# Side-chain preferences of a minibinder against a DUF2577 protein

The target is a DUF2577 domain-containing protein from the Terrabacteria group: MLKCIIKIETLPSTSPKVGEVISVAPLKVKWGEQIVITADKLVLPKLFTSGYKIPNRYQDTEGLMIDEYLEWKVDLRLGDRLILVPDEYLKIWYVFDVI

The starting design is a 93-residue minibinder: GTVIYRGEIRLRPRGERLRFVVEFRGPRGSPEINELYRLMFRRVFRVVRLKAEQLEERAEREGMSLERVERILQNFQRQAQEEIFEDFRPILQ

Here is the predicted structure of the unmutated complex.
């Protein structure tokens, strides 16, 4: 008990948390037993929205410039476990990644 | 101080073994900040692995040397870090 009390007192409110996707359209995320975070309070990175388009520009051994891209997007699914970072006021929740 | 995040991707282009190290450095901060950087590294590592898998297949088709495969991955990692870092900027201050 004493360790838990000390740890709680030293942790900032922005500590990462784990939530579970309970609805996809509209997006809803359950945090703990009682809290349901609705889509208007979730901030999604590009990975889960438009996706990344990552350039890979380099010069080959013959001097030719190669201009390639990798596109990468991940769709969230029911039951996905999300790493969430709440803001200081618990008003919005940044979705950091999926486990 | 700094914290080093490192992972290894193993490829077998044309049956030859290549070990590609993905590494980046972050600031030493609170445990919470260090965890966020670790998660950001995880995303960089995942996309570099995805590229490496595609490149392994391409290397088989086109007869690419291991040196060329490695150089392409090194360049890709740099670009991927830039894109992903921009995505995380609002969270990291």
């Amino acid at each position: 008990m004493l360790k838990c009390i000390i740890k709680i007192e030293t942790l900032p409110s922005t500590s990462p948390k784990v939530g579970e996707v309970i609805s996809v359209a509209p997006l809803k995320v359950k945090w703990g037993e009682q809290i349901v975070i609705t889509a208007d309070k979730l901030v999604l990175p590009k990975l889960f929205t438009s996706g990344y388009k990552i350039p890979n520009r380099y010069q080959d051994t013959e001097g030719l410039m190669i201009d390639e891209y990798l596109e990468w997007k991940v769709d969230l699914r029911l039951g996905d476990r999300l790493i969430l970072v709440p803001d200081e006021y618990l008003k919005i929740w940044y979705v950091f990644d999926v486990i | 101080g700094t914290v080093i995040y490192r992972g290894e991707i193993r490829l077998r282009p044309r049956g030859e073994r290549l070990r590609f190290v993905v590494e980046f450095r972050g600031p030493r901060g609170s445990p919470e900040i260090n965890e966020l950087y670790r998660l950001m590294f995880r995303r960089v590592f995942r996309v570099v692995r995805l590229k490496a898998e595609q490149l392994e297949e391409r290397a088989e088709r086109e007869g690419m040397s291991l040196e060329r495969v490695e150089r392409i991955l090194q360049n890709f990692q740099r670009q991927a870090q830039e894109e992903i870092f921009e995505d995380f900027r609002p969270i990291l201050q």

The binder lays two helices across a site made largely of strands. The target offers a hydrophobic patch around Phe96, a middle region where Tyr52 and Trp72 lie near Asp97, and a stretch running from Ile54 to Tyr58, with Glu68 and Leu70 alongside. All structures and binding outcomes here are computer predictions, not measurements. Each mutant is built on and compared with the reference, the best design so far.

## The second helix and the central aromatics

The first mutant combines Arg68→His and Phe88→Lys, and the modelled interface improves greatly. Binder Arg68 only grazes target Asp60, whereas histidine rests against Asp60 and Thr61. Lys88 keeps phenylalanine's contact with target Phe96 and adds a hydrogen bond to its backbone, as suits a hydrocarbon stem with a polar tip. Binder Arg43 and Arg46 lose some polar contacts, evidently at a tolerable cost. Both swaps enter the reference.

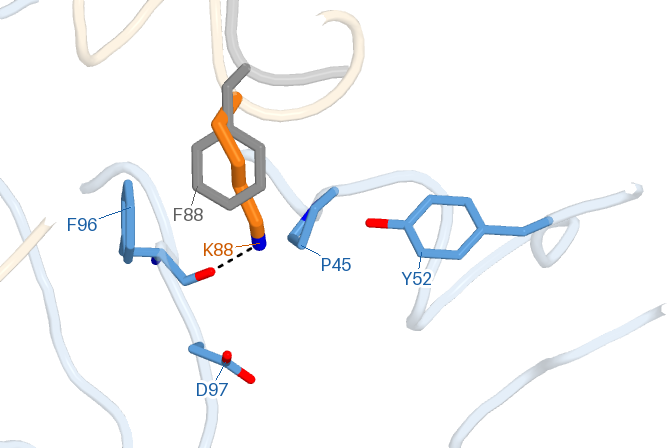
Phe88→Lys near target Tyr52, Phe96 and Asp97, with the old side chain gray, the new one orange and target residues blue. Here and below, any dashes link polar atoms that lie close in one sampled model; only those that persist from model to model count as bonds in the text.

With His68→Thr and Ile84→Tyr, the design comes out far behind in the prediction. Threonine gives up target Asp60 and Thr61 and only brushes Tyr58. Tyr84 retains isoleucine's contact with target Tyr52, reaches Trp72 and hydrogen-bonds to Asp97, but the binder shifts and its Leu39 leaves target Phe96. The larger ring may buy local contacts at the expense of overall fit.

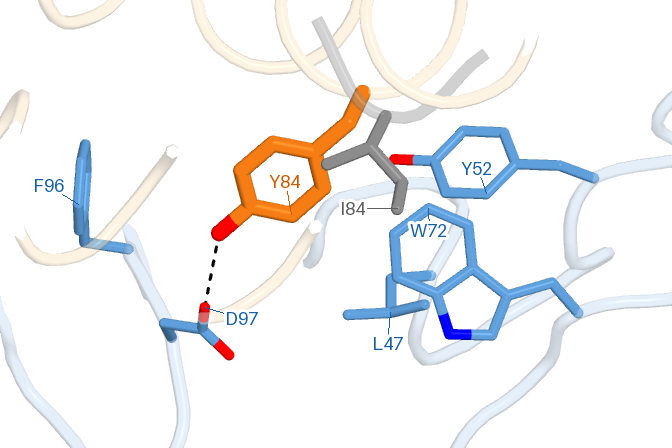
Ile84→Tyr among target Tyr52, Trp72 and Asp97.

## The middle of the first helix

Together, Arg43→Asn, Val47→Arg and Lys51→Phe are predicted to diminish binding sharply, leaving no reliable placement of the binder. In the reference, Arg43 and Lys51 form salt bridges with target Asp97 and Glu68, while Val47 sits against Ile54 and Trp72. Removing those charges and putting another into a hydrophobic spot could each be costly.

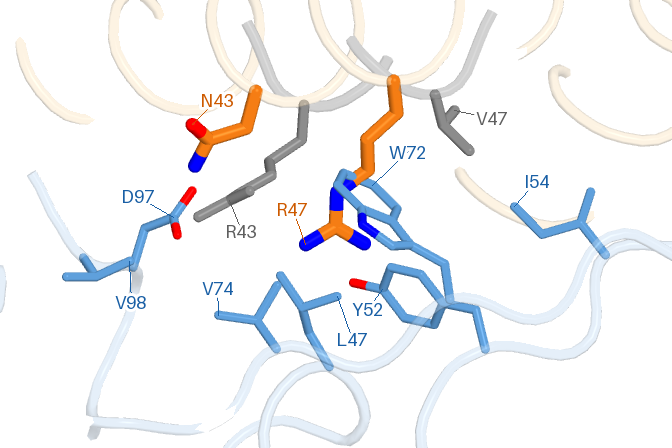
Arg43→Asn and Val47→Arg, overlaid on the reference pose near target Ile54, Trp72 and Asp97.

The pair Arg43→His and Ile72→Leu is strongly disfavored by the calculation, again without a dependable bound structure. Histidine may lack the reach that brings arginine to target Asp97, and leucine reshapes the side chain lying against target Tyr58.

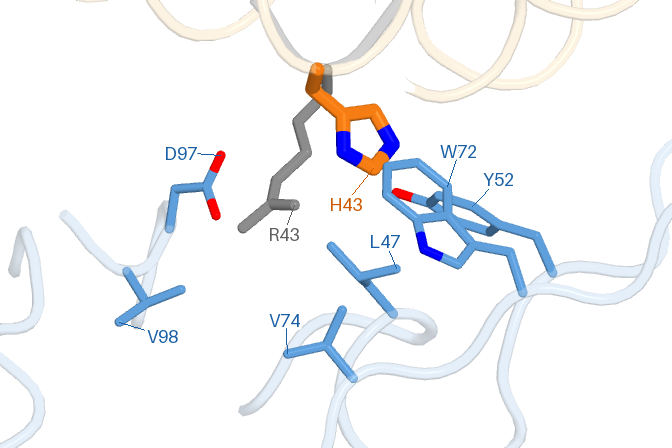
Arg43→His, overlaid on the reference pose beside target Tyr52, Trp72 and Asp97.

Next, Arg43→Gln with Glu83→Val is expected to enhance affinity. Gln43 trades the salt bridge with target Asp97 for hydrogen bonds to Asp97 and Tyr52, and leans on Trp72. Val83 gives up a salt bridge with target Lys46 but stays against Tyr52 and Ile54, which suit a nonpolar neighbor. Neither bridge appears essential, so at binder position 43 reach and hydrogen-bond geometry may matter more than charge. This mutant becomes the reference.

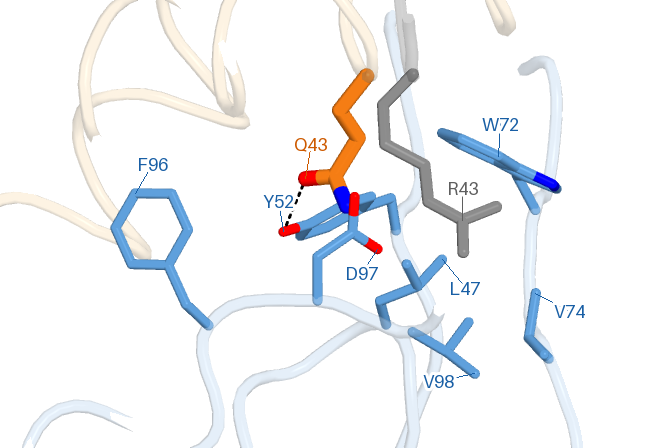
Arg43→Gln with target Tyr52, Trp72 and Asp97.

## The Phe96 patch and the face of Tyr58

When Leu36→Ala, Ile72→Gln and Lys88→Arg are introduced, the modelled interface deteriorates markedly. Alanine loses target Pro16 and scarcely reaches Phe96, both of which leucine covers, while Gln72 still lies against target Tyr58. Arg88 keeps lysine's contacts and adds a hydrogen bond to target Tyr52 and a salt bridge with Asp97. Thinner hydrophobic cover, including binder Leu92's departure from Phe96, may outweigh these polar gains.

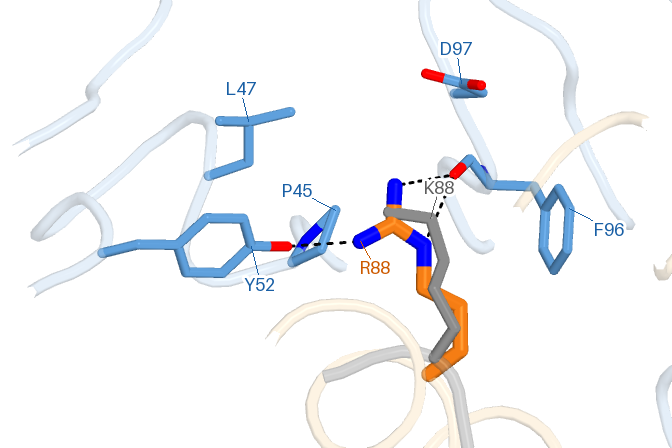
Lys88→Arg near target Tyr52, Phe96 and Asp97.

A mutant carrying Leu39→Ala and Ile72→Lys comes out behind in the prediction. Ala39 touches target Phe96 and Asp97 but no longer reaches Ile83. Lys72 preserves the contact with target Tyr58, yet nearby binder His68 loses its hold on Gln59, Asp60 and Thr61. Either end of the interface could be responsible.

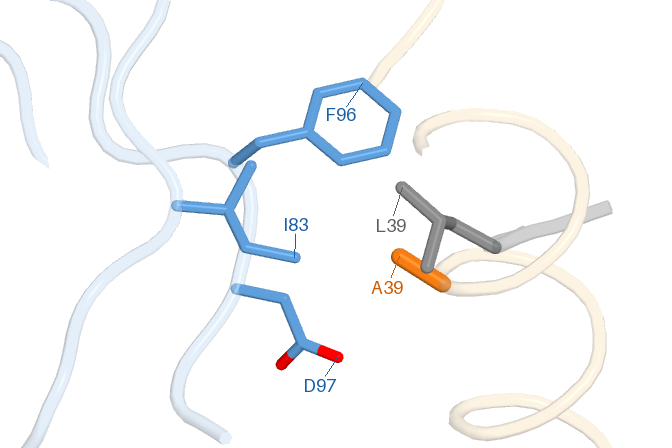
Leu39→Ala beside target Ile83, Phe96 and Asp97.

Combining Leu36→Gln with Phe76→Ile is expected to reduce affinity substantially, and the binder's position becomes uncertain. Glutamine puts a polar group where leucine meets target Pro16 and Phe96. Isoleucine, shorter and branched near the backbone, probably cannot span target Ile54, Asn56 and Leu70 as the phenyl ring does.

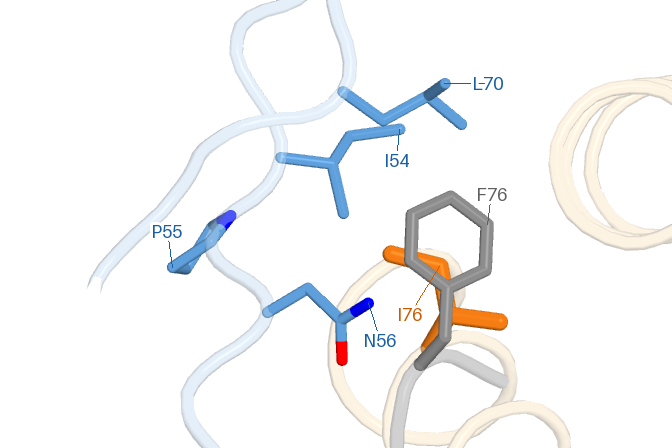
Phe76→Ile with target Ile54, Asn56 and Leu70.

The swaps Lys51→Asp and Asp87→Pro leave the design far behind in the prediction, with no trustworthy docking. Lys51 hydrogen-bonds to target Asn56, and its replacement brings a negative charge near Glu68. Asp87 hydrogen-bonds to target Tyr52 and the Lys46 backbone; proline's side chain can do neither and may also distort the helix.

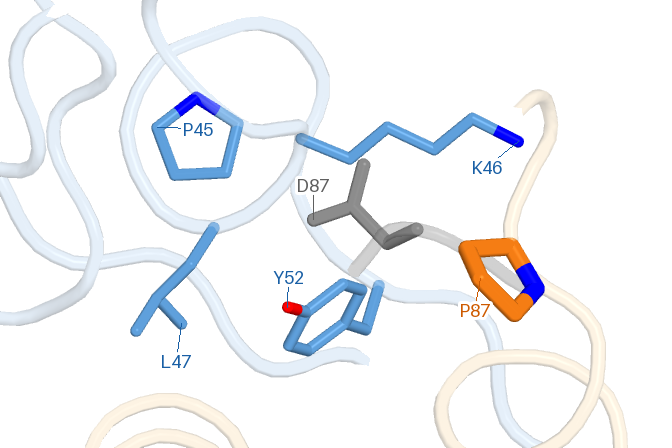
Asp87→Pro, overlaid on the reference pose near target Pro45, Lys46 and Tyr52.

Introducing Leu36→Met and Ile72→Met is predicted to diminish binding. Met36 keeps target Pro16 and Phe96 and adds Val85, and Met72 remains against target Tyr58. Binder His68, however, loses Thr61 and its hydrogen bond to the Gln59 backbone on the target. That loss, or methionine's greater flexibility, may offset the extra reach.

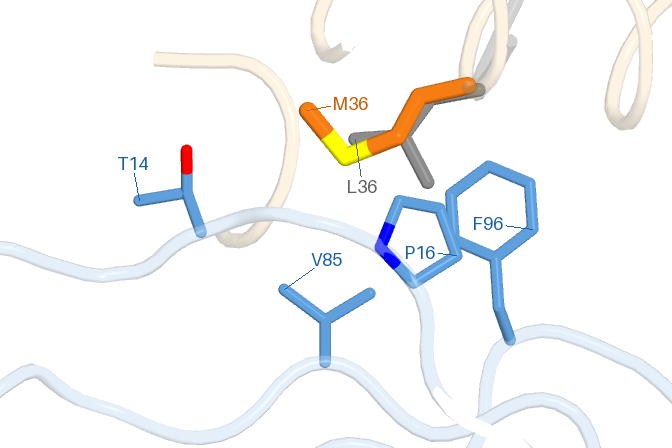
Leu36→Met among target Pro16, Val85 and Phe96.

With Arg17→Glu, Ile72→Asn and Ile91→Val, the modelled interface improves. Binder position 17 lies in a loop without lasting target contact, and Val91 meets target Val85, Tyr94 and Phe96 just as isoleucine does. The conspicuous change is Asn72, which stays against target Tyr58 while forming hydrogen bonds with Asn56, Tyr58 and Glu68. The binder shifts, bringing its His68 onto Tyr58 and its Glu67 to target Thr61. A short amide plausibly fits this polar cluster, although its contribution is not isolated. All three swaps pass into the reference.

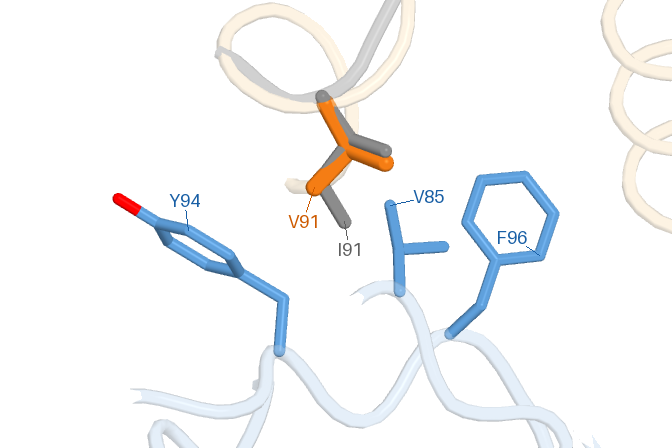
Ile91→Val near target Val85, Tyr94 and Phe96, with the old binder laid onto the new pose.

## The periphery and the contacts of the second helix

The mutant with Leu11→Asn and Phe41→Leu is disfavored by the calculation. Neither position touches the target consistently, before or after, yet binder Arg71 no longer rests against target Tyr58, Asp60 and Thr61. Any effect is presumably indirect, perhaps through the binder's own fold.

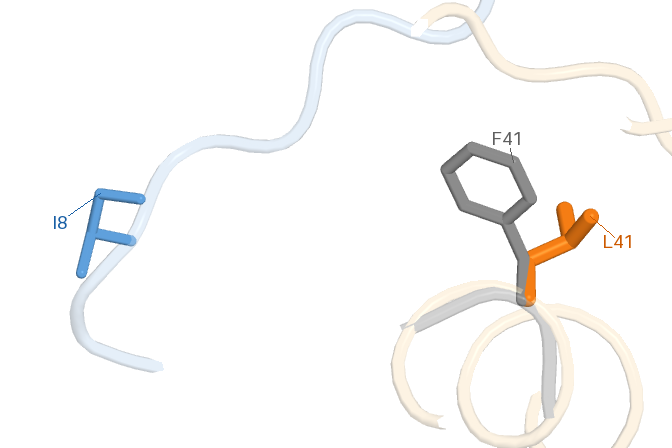
Phe41→Leu, shown with target Ile8.

Pairing Asn72→Leu with Asp87→Val is expected to reduce affinity severely, and no convincing complex emerges. Both swaps replace a hydrogen-bonding side chain with hydrocarbon of similar size. The likely cost is the loss of bonds to target Asn56, Tyr58 and Glu68 at one end of the helix, and to Tyr52 and the Lys46 backbone at the other.

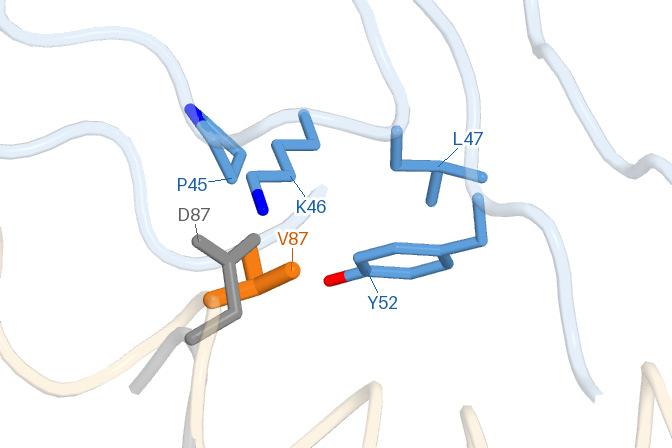
Asp87→Val, overlaid on the reference pose beside target Pro45, Lys46 and Tyr52.

Under Glu35→Asp, Asp87→Arg and Lys88→Asn, the modelled interface deteriorates greatly. Binder position 35 stays clear of the target. Arg87 abandons aspartate's hydrogen bonds, lying instead against target Leu47, Tyr52 and Trp72 and bonding to the Phe96 backbone, which the shorter Asn88 no longer reaches. Binder Arg46 and Leu50 also lose target Trp72, suggesting that the long arginine disturbs the fit of the first helix.

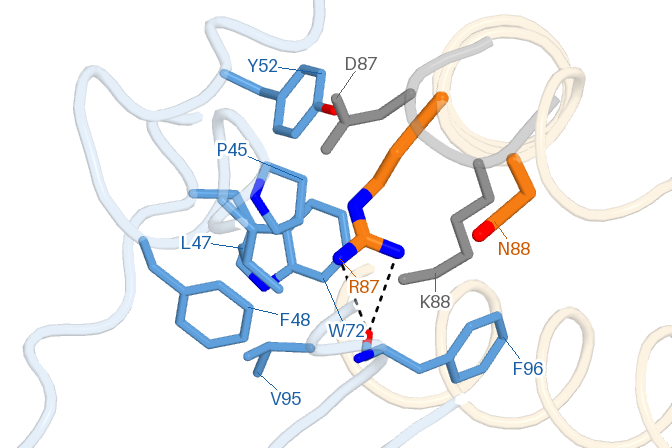
Asp87→Arg and Lys88→Asn near target Tyr52, Trp72 and Phe96.

The combination of Gln54→Leu and Ala80→Phe is predicted to diminish binding steeply, and the binder cannot be placed with any certainty. Binder Gln54 only skims target Leu70, but Ala80 sits directly against target Ile54. There may simply be no room for a ring at this close approach.

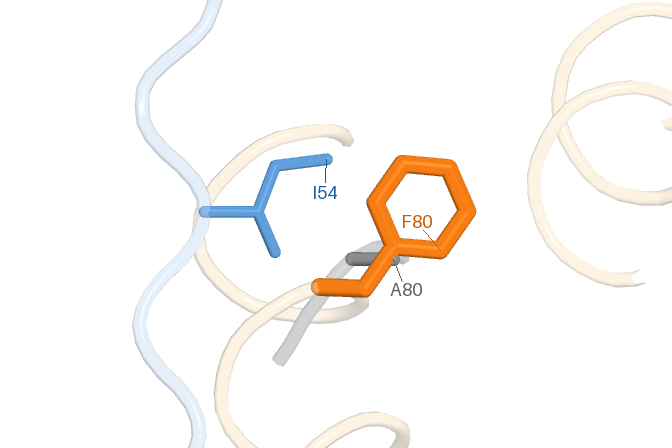
Ala80→Phe, overlaid on the reference pose next to target Ile54.

A mutant bearing Arg38→Ile and Glu56→Lys comes out behind in the prediction. Neither old nor new side chains engage the target steadily. Binder Arg71 loses target Tyr58 and its hydrogen bonds to the Gln59 and Asp60 backbone, but the contacts do not reveal how the swaps cause this.

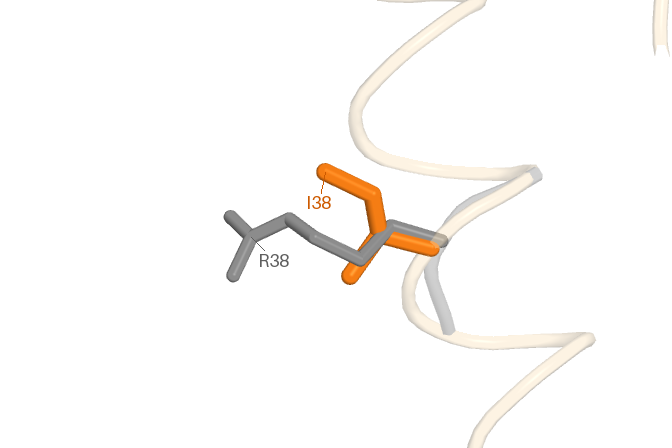
Arg38→Ile, with the old binder laid onto the new pose and no target residue close enough to draw.

Together, Glu32→His and Phe76→Met are disfavored by the calculation. His32 reaches target Ser15 and Pro16, where glutamate has no stable contact, and Met76 retains phenylalanine's partners, target Ile54, Asn56 and Leu70. The contacts leave the result unexplained, though a flexible chain may fill this space less snugly than a ring.

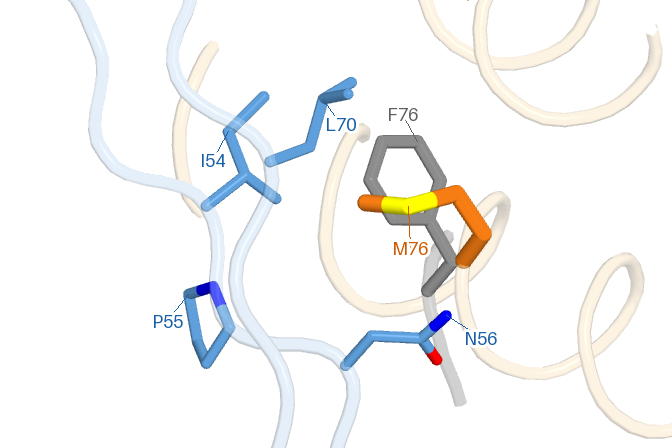
Phe76→Met among target Ile54, Asn56 and Leu70.

Making Glu56→Met and Phe76→Leu is expected to reduce affinity greatly, with no credible binding arrangement. Binder position 56 has no persistent target partner in the reference, so suspicion falls on the leucine. As with isoleucine and methionine, hydrophobicity alone seems an inadequate substitute for the broad ring at binder position 76.

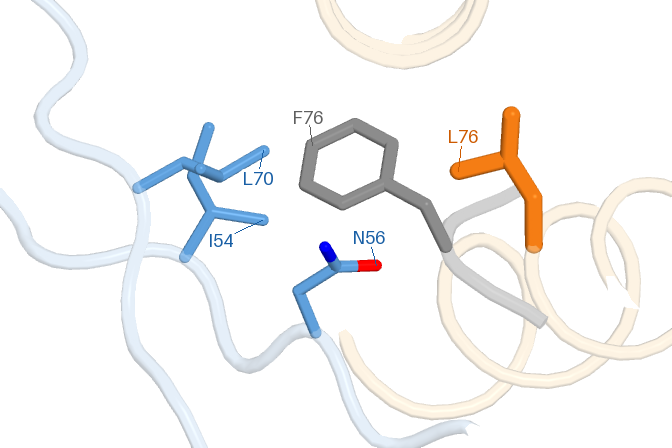
Phe76→Leu with target Ile54, Asn56 and Leu70.

## The complex as a whole

The best design overall carries Arg17→Glu, Arg43→Gln, Arg68→His, Ile72→Asn, Glu83→Val, Phe88→Lys and Ile91→Val. It comes out far ahead of the starting design in the prediction, with a confidently modelled interface. Its sequence is: GTVIYRGEIRLRPRGEELRFVVEFRGPRGSPEINELYRLMFRQVFRVVRLKAEQLEERAEREGMSLEHVERNLQNFQRQAQEVIFEDKRPVLQ

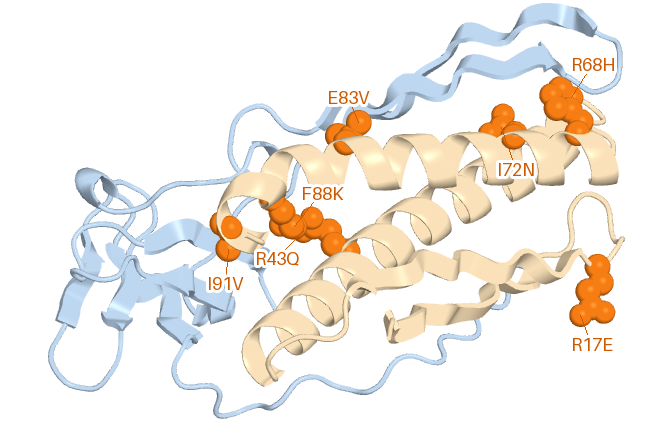
The final complex, with the target pale blue, the binder pale orange and side chains that differ from the start as orange spheres.

Because every mutant combines swaps, preferences at individual positions remain inferences. The predictions favor hydrophobic cover of target Phe96 and its neighbors by binder Leu36, Leu39, Met40, Val91 and Leu92, with Lys88 long enough to bond to the Phe96 backbone. Around target Ile54, Leu70 and Trp72, they favor the binder's aromatic Phe76, small Ala80 and aliphatic Val47, Leu50, Val83 and Ile84.

Polar groups appear to need the right length. Binder Gln43 reaches target Asp97, and binder Asp87 bonds to target Tyr52 and the Lys46 backbone. Binder Asn72 links target Asn56, Tyr58 and Glu68, while binder His68 and Arg71 engage the target from Tyr58 to Thr61. The binder's Lys51 and Arg58 supply positive charge opposite target Glu68.

The calculations argue against shrinking the binder's leucines at 36 and 39, adding bulk at 80 or 84, reversing the charge at 51, or replacing Phe76 or Asp87. Even swaps away from the site can weaken predicted binding, and a new salt bridge is no assurance of a gain. What the predictions favor is close hydrophobic fit, bordered by well-placed hydrogen bonds.